Engineer: The target is a MarR family protein from Bacillota, with this sequence: MNKNSADYADEIIDLYSLLWDDFHKISFAQFKKYKFTAPQAMAVRQLKRTSYITLKELSEDLSLSKSTVSGIVDRLEKQCVVVREIPEDNRRTVRLSLSPEFIKDTDSTYIKKNCILDTIKNTDIKDIEKMIYGLEKFHTMLSANSKADKTNGDEEHY

The starting design is a 90-residue minibinder: MSLATAVLDVAAMYILFMDDPPLDILLDPKNYELKLKVIEKYGESKSVDELVDEVLDLAMREQGITMDEEDKEKVKRVMRKAFKKVKEEQ

The two are predicted to dock like this:
Amino acid sequence: MNKNSADYADEIIDLYSLLWDDFHKISFAQFKKYKFTAPQAMAVRQLKRTSYITLKELSEDLSLSKSTVSGIVDRLEKQCVVVREIPEDNRRTVRLSLSPEFIKDTDSTYIKKNCILDTIKNTDIKDIEKMIYGLEKFHTMLSANSKADKTNGDEEHY
Amino acid sequence: MSLATAVLDVAAMYILFMDDPPLDILLDPKNYELKLKVIEKYGESKSVDELVDEVLDLAMREQGITMDEEDKEKVKRVMRKAFKKVKEEQ
Repeated sequence: MNKNSADYADEIIDLYSLLWDDFHKISFAQFKKYKFTAPQAMAVRQLKRTSYITLKELSEDLSLSKSTVSGIVDRLEKQCVVVREIPEDNRRTVRLSLSPEFIKDTDSTYIKKNCILDTIKNTDIKDIEKMIYGLEKFHTMLSANSKADKTNGDEEHY
Repeated sequence: MSLATAVLDVAAMYILFMDDPPLDILLDPKNYELKLKVIEKYGESKSVDELVDEVLDLAMREQGITMDEEDKEKVKRVMRKAFKKVKEEQ
């Protein structure tokens, strides 16, 4: 096979893009199983930004009525996405957070690791080592090129 | 559930977990068919931008929600990429 450097660059870019898309599909499939409506997704994102808040605070953040937000939270709690907690110092107040299980199940690193484990469980160790070698080599080469950048800038210039 | 609401529900999932989702994820078979139906129902003689604005406004009214401008722009960006590709492939 007679390939030049441009052909190898195209092949590397294509493979990287395919792997990137593969991991994104796996991560999204995990979120998709929850079938969030738009209001539910907005509530989950708000609780990712600001955890341990009251129903009143969440309804204010979403600009929705407390009754509407209460229904959203009830459905999210039934799915084990949200947990209600009563603070030790104020038992009249209920605080809302994302559940540890949901955070773990939707963590990108955790999802990717489980997929890789399933993929390689029946793979010859020598092939696994070749994959790691290739990824390490490519990372090292890219890092060396970045350090050799003549602009020596971490900042954008116009 | 209307077509506009279904599109918004899908788009909101993407903005929650992916800031710039790959186009082929946006075009998976179920979502692609949904977008075709939306274009057929609402998109006659409209630009992609006009379609996105109309579909988003309709879905928000149907669900009784509001979004700040940052969230609207994220949702519109996702919808624009997906509808543009579907229209070009017709």

Where do they meet?

Analyst: On a mostly helical surface, where target Phe28, Phe31, Phe36, Ala38, Pro39 and Met42 offer nonpolar contacts, and Lys25, Lys32, Arg45 and Arg49 bring positive charge. The binder uses helix 1, the loop after it, and the stretch from the end of helix 3 into helix 4. All structures and binding outcomes here are computed predictions, not measurements. Each round is compared with the parent sequence, the best design so far.

Engineer: Is binding gained or reduced with glutamine in place of the binder's Ile25?

Analyst: Reduced, the prediction says. In the loop after helix 1, isoleucine rests against target His24, Lys25 and Phe28. With glutamine, the binder has no reliable placement. A polar amide probably suits those rings and the lysine's hydrocarbon stem less well, and the change is dropped.

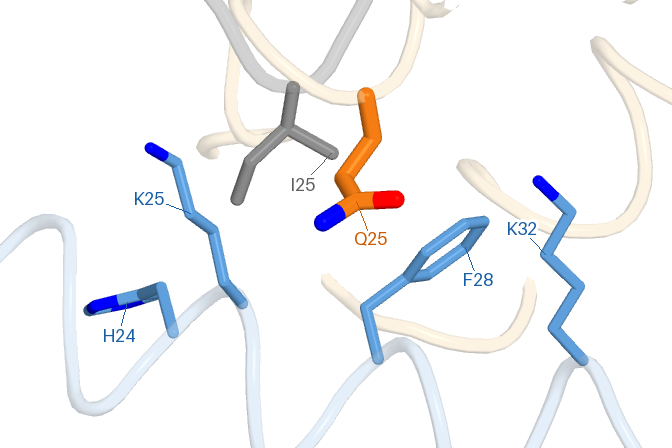
Glutamine in place of Ile25 near target His24, Lys25, Phe28 and Lys32, with the old side chain gray, the new one orange and target residues blue. These views use one predicted model apiece and draw its polar contacts as dashes; the discussion ignores those that don't recur across predictions.

Engineer: In what direction, if any, would tryptophan in place of Asp28 move binding?

Analyst: Sharply downward, as modelled, so aspartate stays. This loop residue forms a salt bridge with target Lys32, and the variant's docking is uncertain. Losing the charge pair or adding a bulky ring could be responsible.

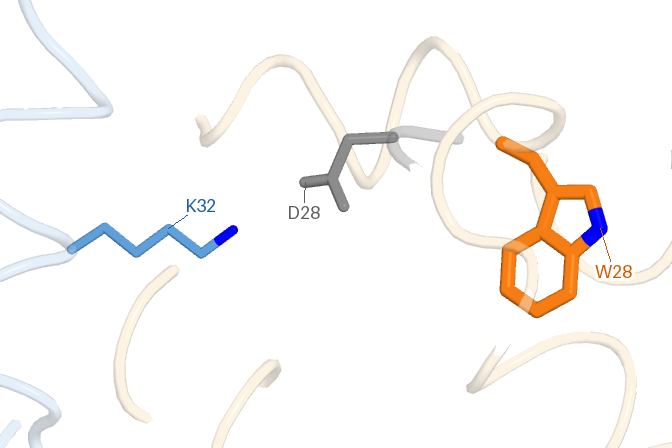
Tryptophan in place of Asp28 near target Lys32, with the variant laid onto the earlier design's pose.

Engineer: If a variant with phenylalanine in place of Ile65 were built, would it beat the parent sequence?

Analyst: Most likely, yes, by prediction, and it is carried forward. In the loop after helix 3, isoleucine touches target Pro39 and Leu64. Phenylalanine keeps both and reaches Ala38, suggesting that the ring covers this nonpolar patch more fully. Binder Ile15 and Asp71 also gain contact with target Met42, and Asp71 pairs with target Arg49, though binder Asp24 loses its salt bridge to target Lys25.

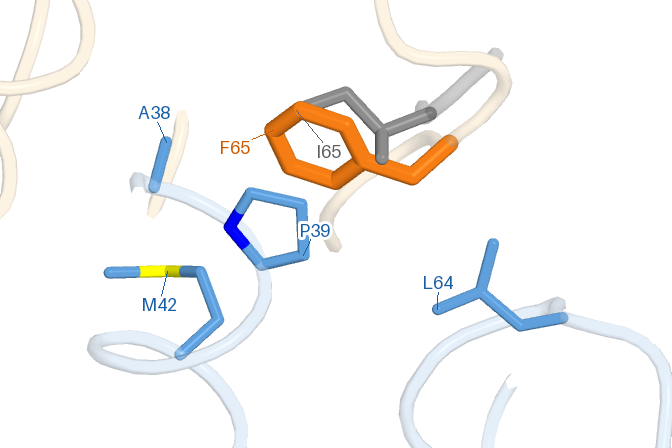
Phenylalanine in place of Ile65, with target Ala38, Pro39, Met42 and Leu64.

Engineer: Does serine in place of Thr66 bring a gain or a reduction?

Analyst: A predicted gain, so serine joins the parent sequence. Either residue at this loop position only grazes target Leu62 and Ser63. Removing threonine's methyl group might let the loop settle more easily, but the contacts don't explain the result.

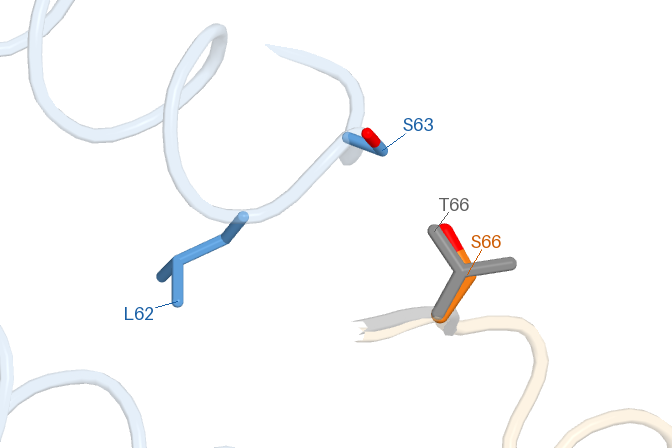
Serine in place of Thr66, beside target Leu62 and Ser63.

Engineer: Which way, if at all, does phenylalanine in place of Tyr14 move binding?

Analyst: Steeply downward in the model, and the change is set aside. Tyrosine on helix 1 lies against target Phe28, while phenylalanine, lacking the hydroxyl, makes no lasting contact here. Binder Leu8 and Asp9 lose their hold around target Thr37 and Ala38, as binder Ala12 and Ile15 gain contacts nearby. The helix may be seated differently.

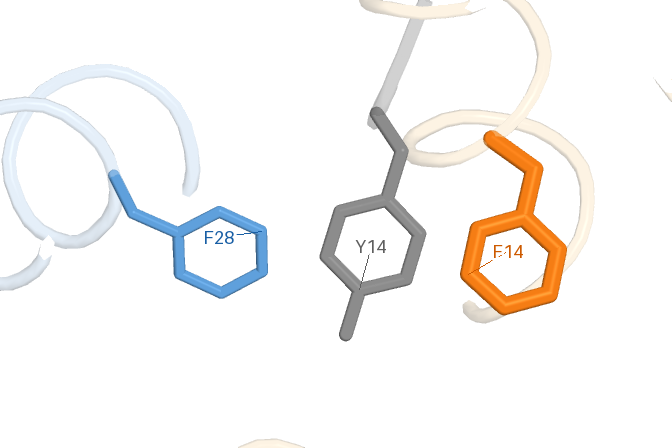
Phenylalanine in place of Tyr14, with target Phe28.

Engineer: Would a design with leucine in place of Ile25 outdo the parent sequence?

Analyst: Probably not; it is predicted to fall short and isn't adopted. Leucine keeps target Lys25 and Phe28 but misses His24, and binder Ile15 loses a backbone hydrogen bond to target Arg45. The side chains are isomers, so branching may affect the fit in this setting.

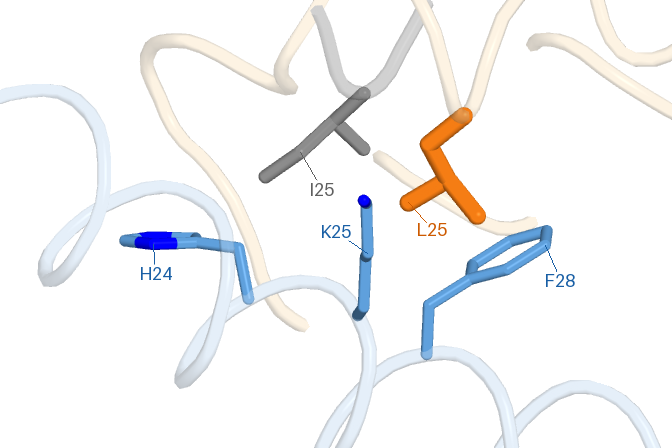
Leucine in place of Ile25, with target His24, Lys25 and Phe28.

Engineer: Is binding gained or reduced with leucine in place of Asp71?

Analyst: Greatly reduced, as computed. From helix 4, aspartate touches target Met42 and forms salt bridges with Arg45 and Arg49. The variant finds no convincing position on the target, plausibly because leucine cannot answer those positive charges. Asp71 remains.

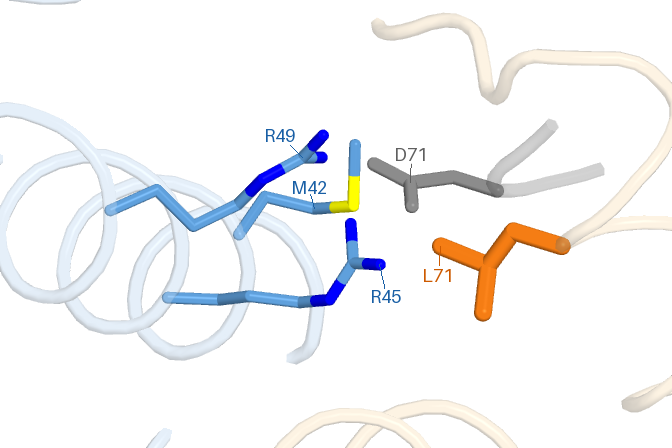
Leucine in place of Asp71, with target Met42, Arg45 and Arg49.

Engineer: Where would binding go with serine in place of Asp9 and valine in place of Met13?

Analyst: Far down, by prediction, so neither is kept. On helix 1, Asp9 touches target Thr37 and hydrogen-bonds to the Ala38 backbone, while Met13 reaches target Phe28, Phe31 and Phe36. No dependable complex emerges for the variant. The shorter side chains may not reach their partners, though their effects can't be separated.

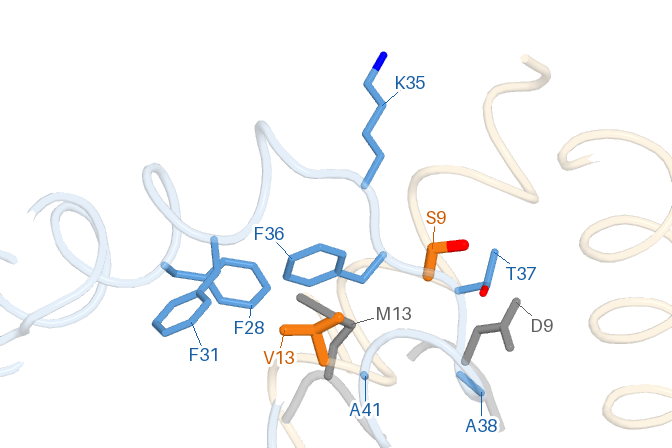
Serine in place of Asp9 and valine in place of Met13, with target Phe28, Phe31, Phe36, Thr37 and Ala38.

Engineer: Suppose the binder had alanine in place of Ile15. Would it beat the parent sequence?

Analyst: Probably not; they are predicted to be about even, and isoleucine stays. This helix 1 residue contacts target Met42 and Arg45, with a backbone hydrogen bond to the latter, whereas alanine has no consistent partner. Binder Leu16 gives up several contacts and meets target Met42, and binder Phe17 picks up target Ala41 and Val44, which may compensate.

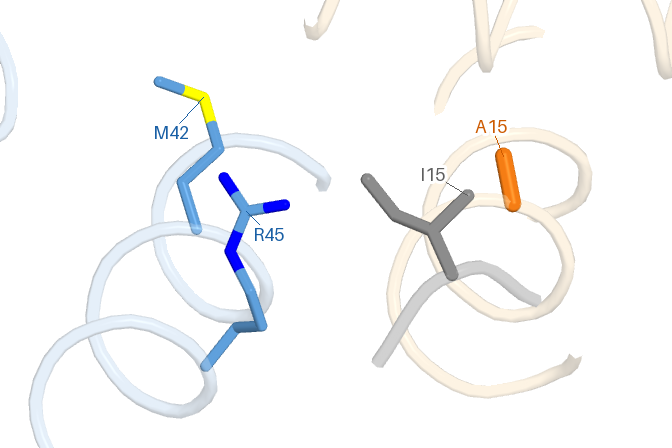
Alanine in place of Ile15, with target Met42 and Arg45.

Engineer: Does isoleucine in place of Pro22 strengthen or weaken binding?

Analyst: It weakens predicted binding severely and is discarded. Proline, in the loop after helix 1, leans on target Trp20; with isoleucine, the binder's placement is unresolved. Both are nonpolar, so proline's restraint on the backbone may be what matters.

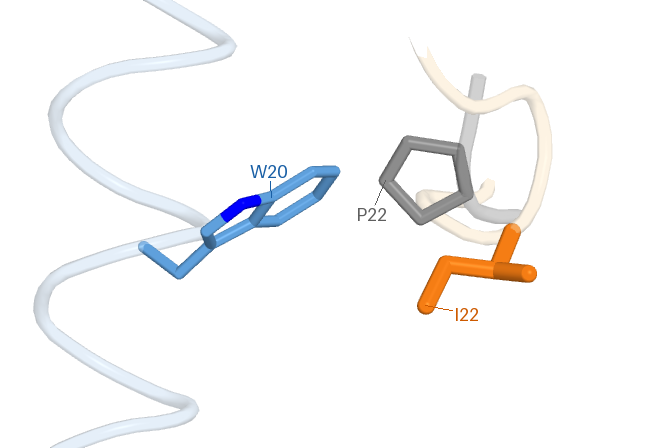
Isoleucine in place of Pro22, with target Trp20.

Engineer: In what direction would phenylalanine in place of Tyr14, together with glycine in place of Ala59, move binding?

Analyst: Upward, as modelled, and both enter the parent sequence. Phe14 now keeps tyrosine's contact with target Phe28, although binder Asp19 loses a salt bridge to target Arg45. Neither residue at position 59, on helix 3, holds the target. Since Phe14 alone fares badly, glycine may adjust the binder's own packing to accommodate it, but the contacts don't show how.

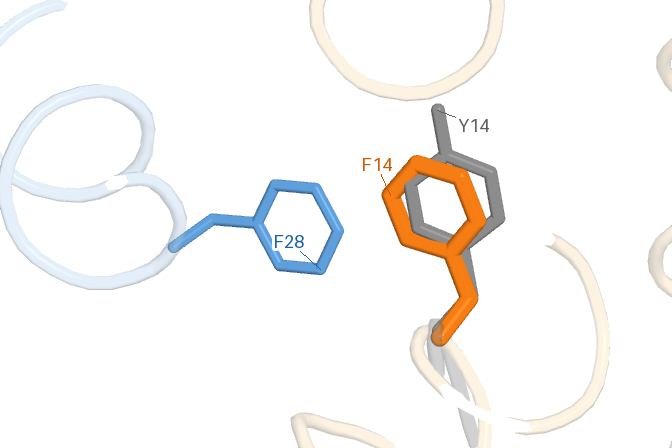
Phenylalanine in place of Tyr14, beside target Phe28.

Engineer: Would a variant with lysine in place of Leu16 and glutamate in place of Lys74 come out ahead?

Analyst: Probably not; it is expected to fall far short, and both are dropped. Leu16 on helix 1 nestles among target Phe31, Phe36, Ala41, Val44 and Arg45, while Lys74 on helix 4 sits near that arginine's like charge. The variant cannot be placed with confidence. Burying a lysine probably costs more than glutamate could recover, though neither change is isolated.

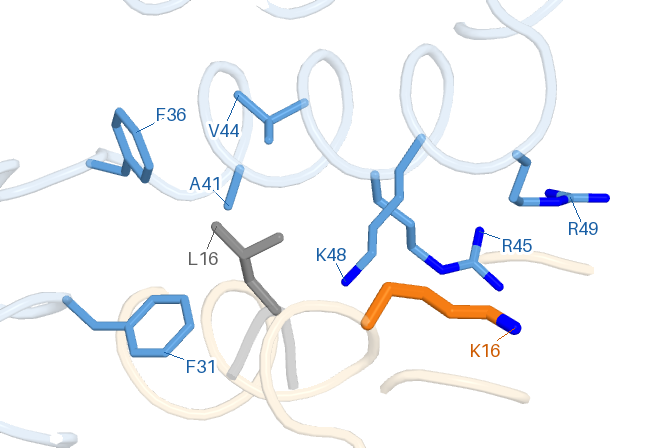
Lysine in place of Leu16, with target Phe31, Phe36, Ala41, Val44 and Arg45.

Engineer: Is binding gained or reduced with arginine in place of Leu8?

Analyst: Much reduced in the prediction, so Leu8 stays. On helix 1, leucine covers target Ala38. Arginine merely brushes target Phe36, and the binder docks differently. A long, charged side chain seems ill suited to that small nonpolar spot.

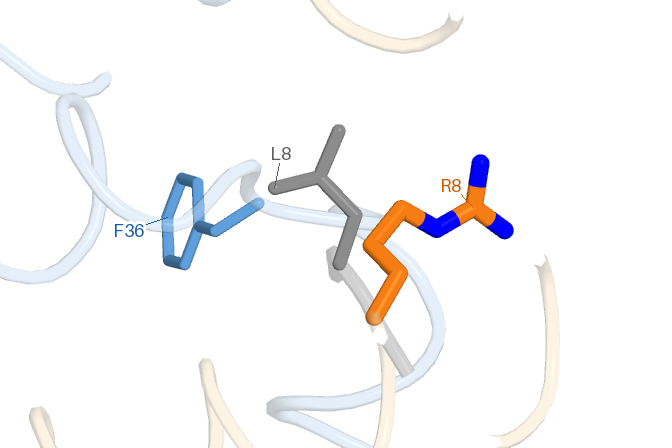
Arginine in place of Leu8 near target Phe36, with the old binder laid onto the new pose.

Engineer: Which way would threonine in place of Gln63 take binding?

Analyst: A long way down, as computed, and glutamine is retained. At the end of helix 3, it lies against target Pro39. Threonine instead touches target Thr37 and makes a backbone hydrogen bond to Arg75. The binder shifts, and despite new contacts along helix 1, its Leu8 and Asp9 release target Thr37 and Ala38. The shorter, branched residue may not support the original seating.

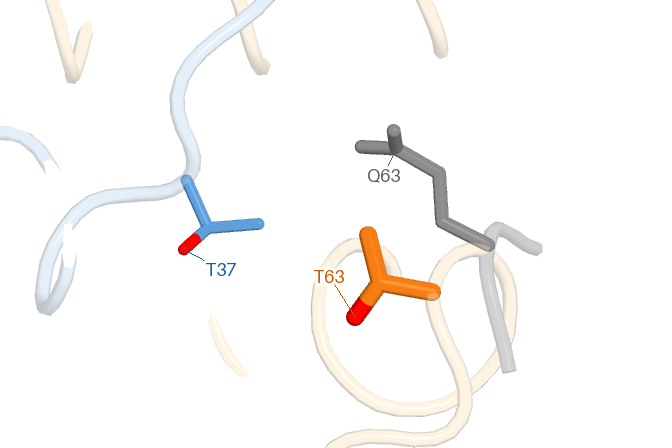
Threonine in place of Gln63 near target Thr37, with the old binder laid onto the new pose.

Engineer: If built with leucine in place of Asp9 and glutamine in place of Met18, would the binder beat the parent sequence?

Analyst: Probably not; it trails badly in the model, so neither carries forward. The binder takes another orientation: position 9 leaves target Thr37 and Ala38 for Lys32, and loop position 18 leaves target His24 for Arg45. Leucine's side chain cannot make aspartate's hydrogen bond, a possible cause, but glutamine could contribute too.

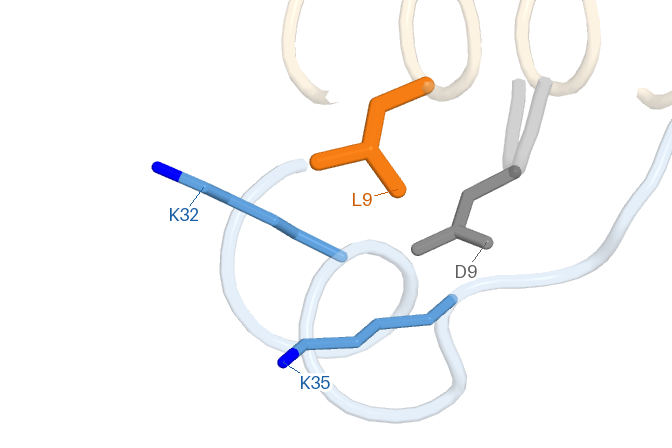
Leucine in place of Asp9 near target Lys32 and Lys35, with the old binder laid onto the new pose.

Engineer: Is there a gain or a reduction with leucine in place of Ile25 plus alanine in place of the binder's Lys35?

Analyst: A predicted gain, and both are kept. Leucine now retains target His24 along with Lys25 and Phe28, and binder Met13 gains contact with the target's Lys35. Binder position 35, on helix 2, has no stable target partner before or after. Alanine may help indirectly, but the parent sequence has also changed since leucine's round alone, so the credit is uncertain.

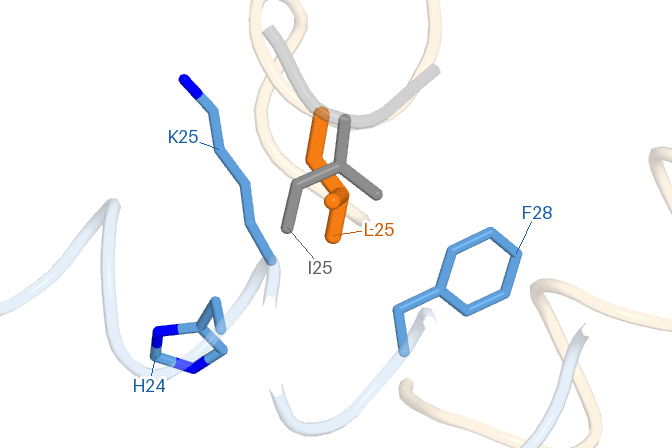
Leucine in place of Ile25, beside target His24, Lys25 and Phe28.

Engineer: In what direction would binding move with isoleucine in place of Leu25 and tyrosine in place of Lys81?

Analyst: Downward, by prediction, so the parent sequence stands. Isoleucine touches the same target residues as leucine, and position 81 on helix 4 makes no lasting contact either way. Binder Met13 trades target Lys35 and Phe36 for Lys32, binder Ile15 loses target Met42, and binder Asp19 and Pro21 gain target His24. Poorer helix 1 packing may be the cost, from either change.

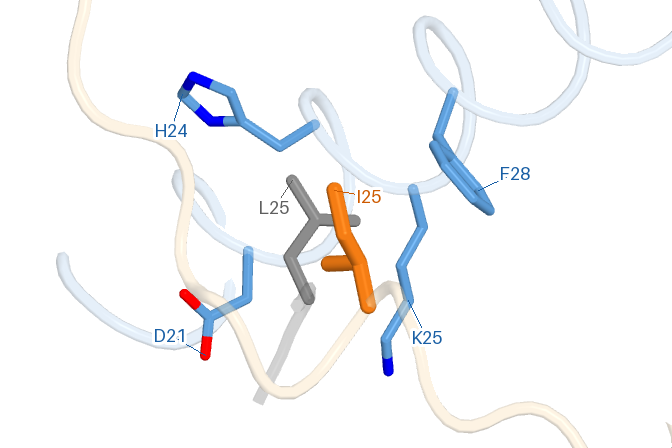
Isoleucine in place of Leu25, with target Asp21, His24, Lys25 and Phe28.

Engineer: Would valine in place of Ala12, with histidine in place of Asp28, beat the parent sequence?

Analyst: Probably not; modelled binding is weaker, and neither is adopted. On helix 1, valine extends alanine's contact with target Ala38 to Ala41 and Met42, while binder Ile15 loses Met42. Histidine only skims target Lys32, aspartate's salt bridge partner. Losing that bridge would fit the tryptophan result too, though crowding by valine is also possible.

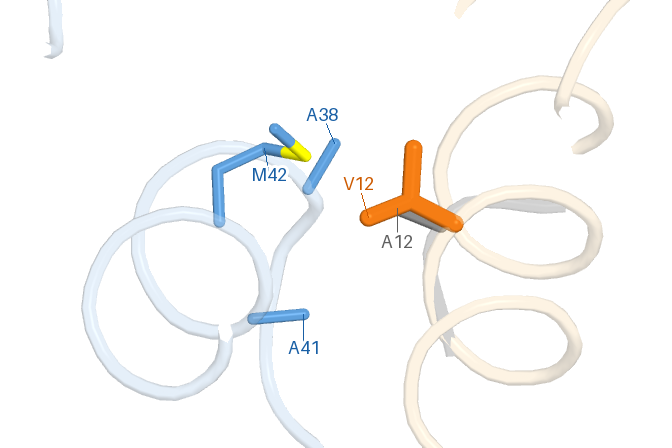
Valine in place of Ala12, with target Ala38, Ala41 and Met42.

Engineer: Which design is best overall?

Analyst: This one, predicted to bind far better than the start: MSLATAVLDVAAMFILFMDDPPLDLLLDPKNYELALKVIEKYGESKSVDELVDEVLDLGMREQGFSMDEEDKEKVKRVMRKAFKKVKEEQ

It carries Phe14, Leu25, Ala35, Gly59, Phe65 and Ser66, and its interface is modelled with confidence.

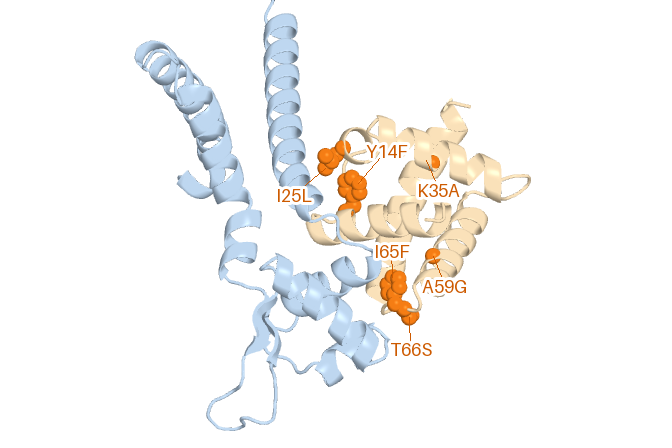
The whole final complex, with the target pale blue, the binder pale orange and side chains that differ from the start as orange spheres.

Engineer: What does this target want from a binder?

Analyst: The predictions favor a nonpolar center. Binder Met13, Phe14, Leu16, Phe17 and Leu25 cover the target's phenylalanine cluster, Leu8 and Ala12 meet target Ala38, and a ring at position 65 spans target Ala38, Pro39 and Leu64. Around that, they favor acidic side chains: Asp9 for the target's Ala38 backbone, Asp28 for its Lys32, and Asp71 for its Arg45 and Arg49. Binder Pro22 and Gln63 look worth preserving, while position 15 tolerates alanine.

They argue against putting charged or polar groups on the nonpolar patches, removing those aspartates, or unseating helix 1. Phenylalanine at 14 and leucine at 25 are favored only alongside other changes, so each needs judging within the whole sequence.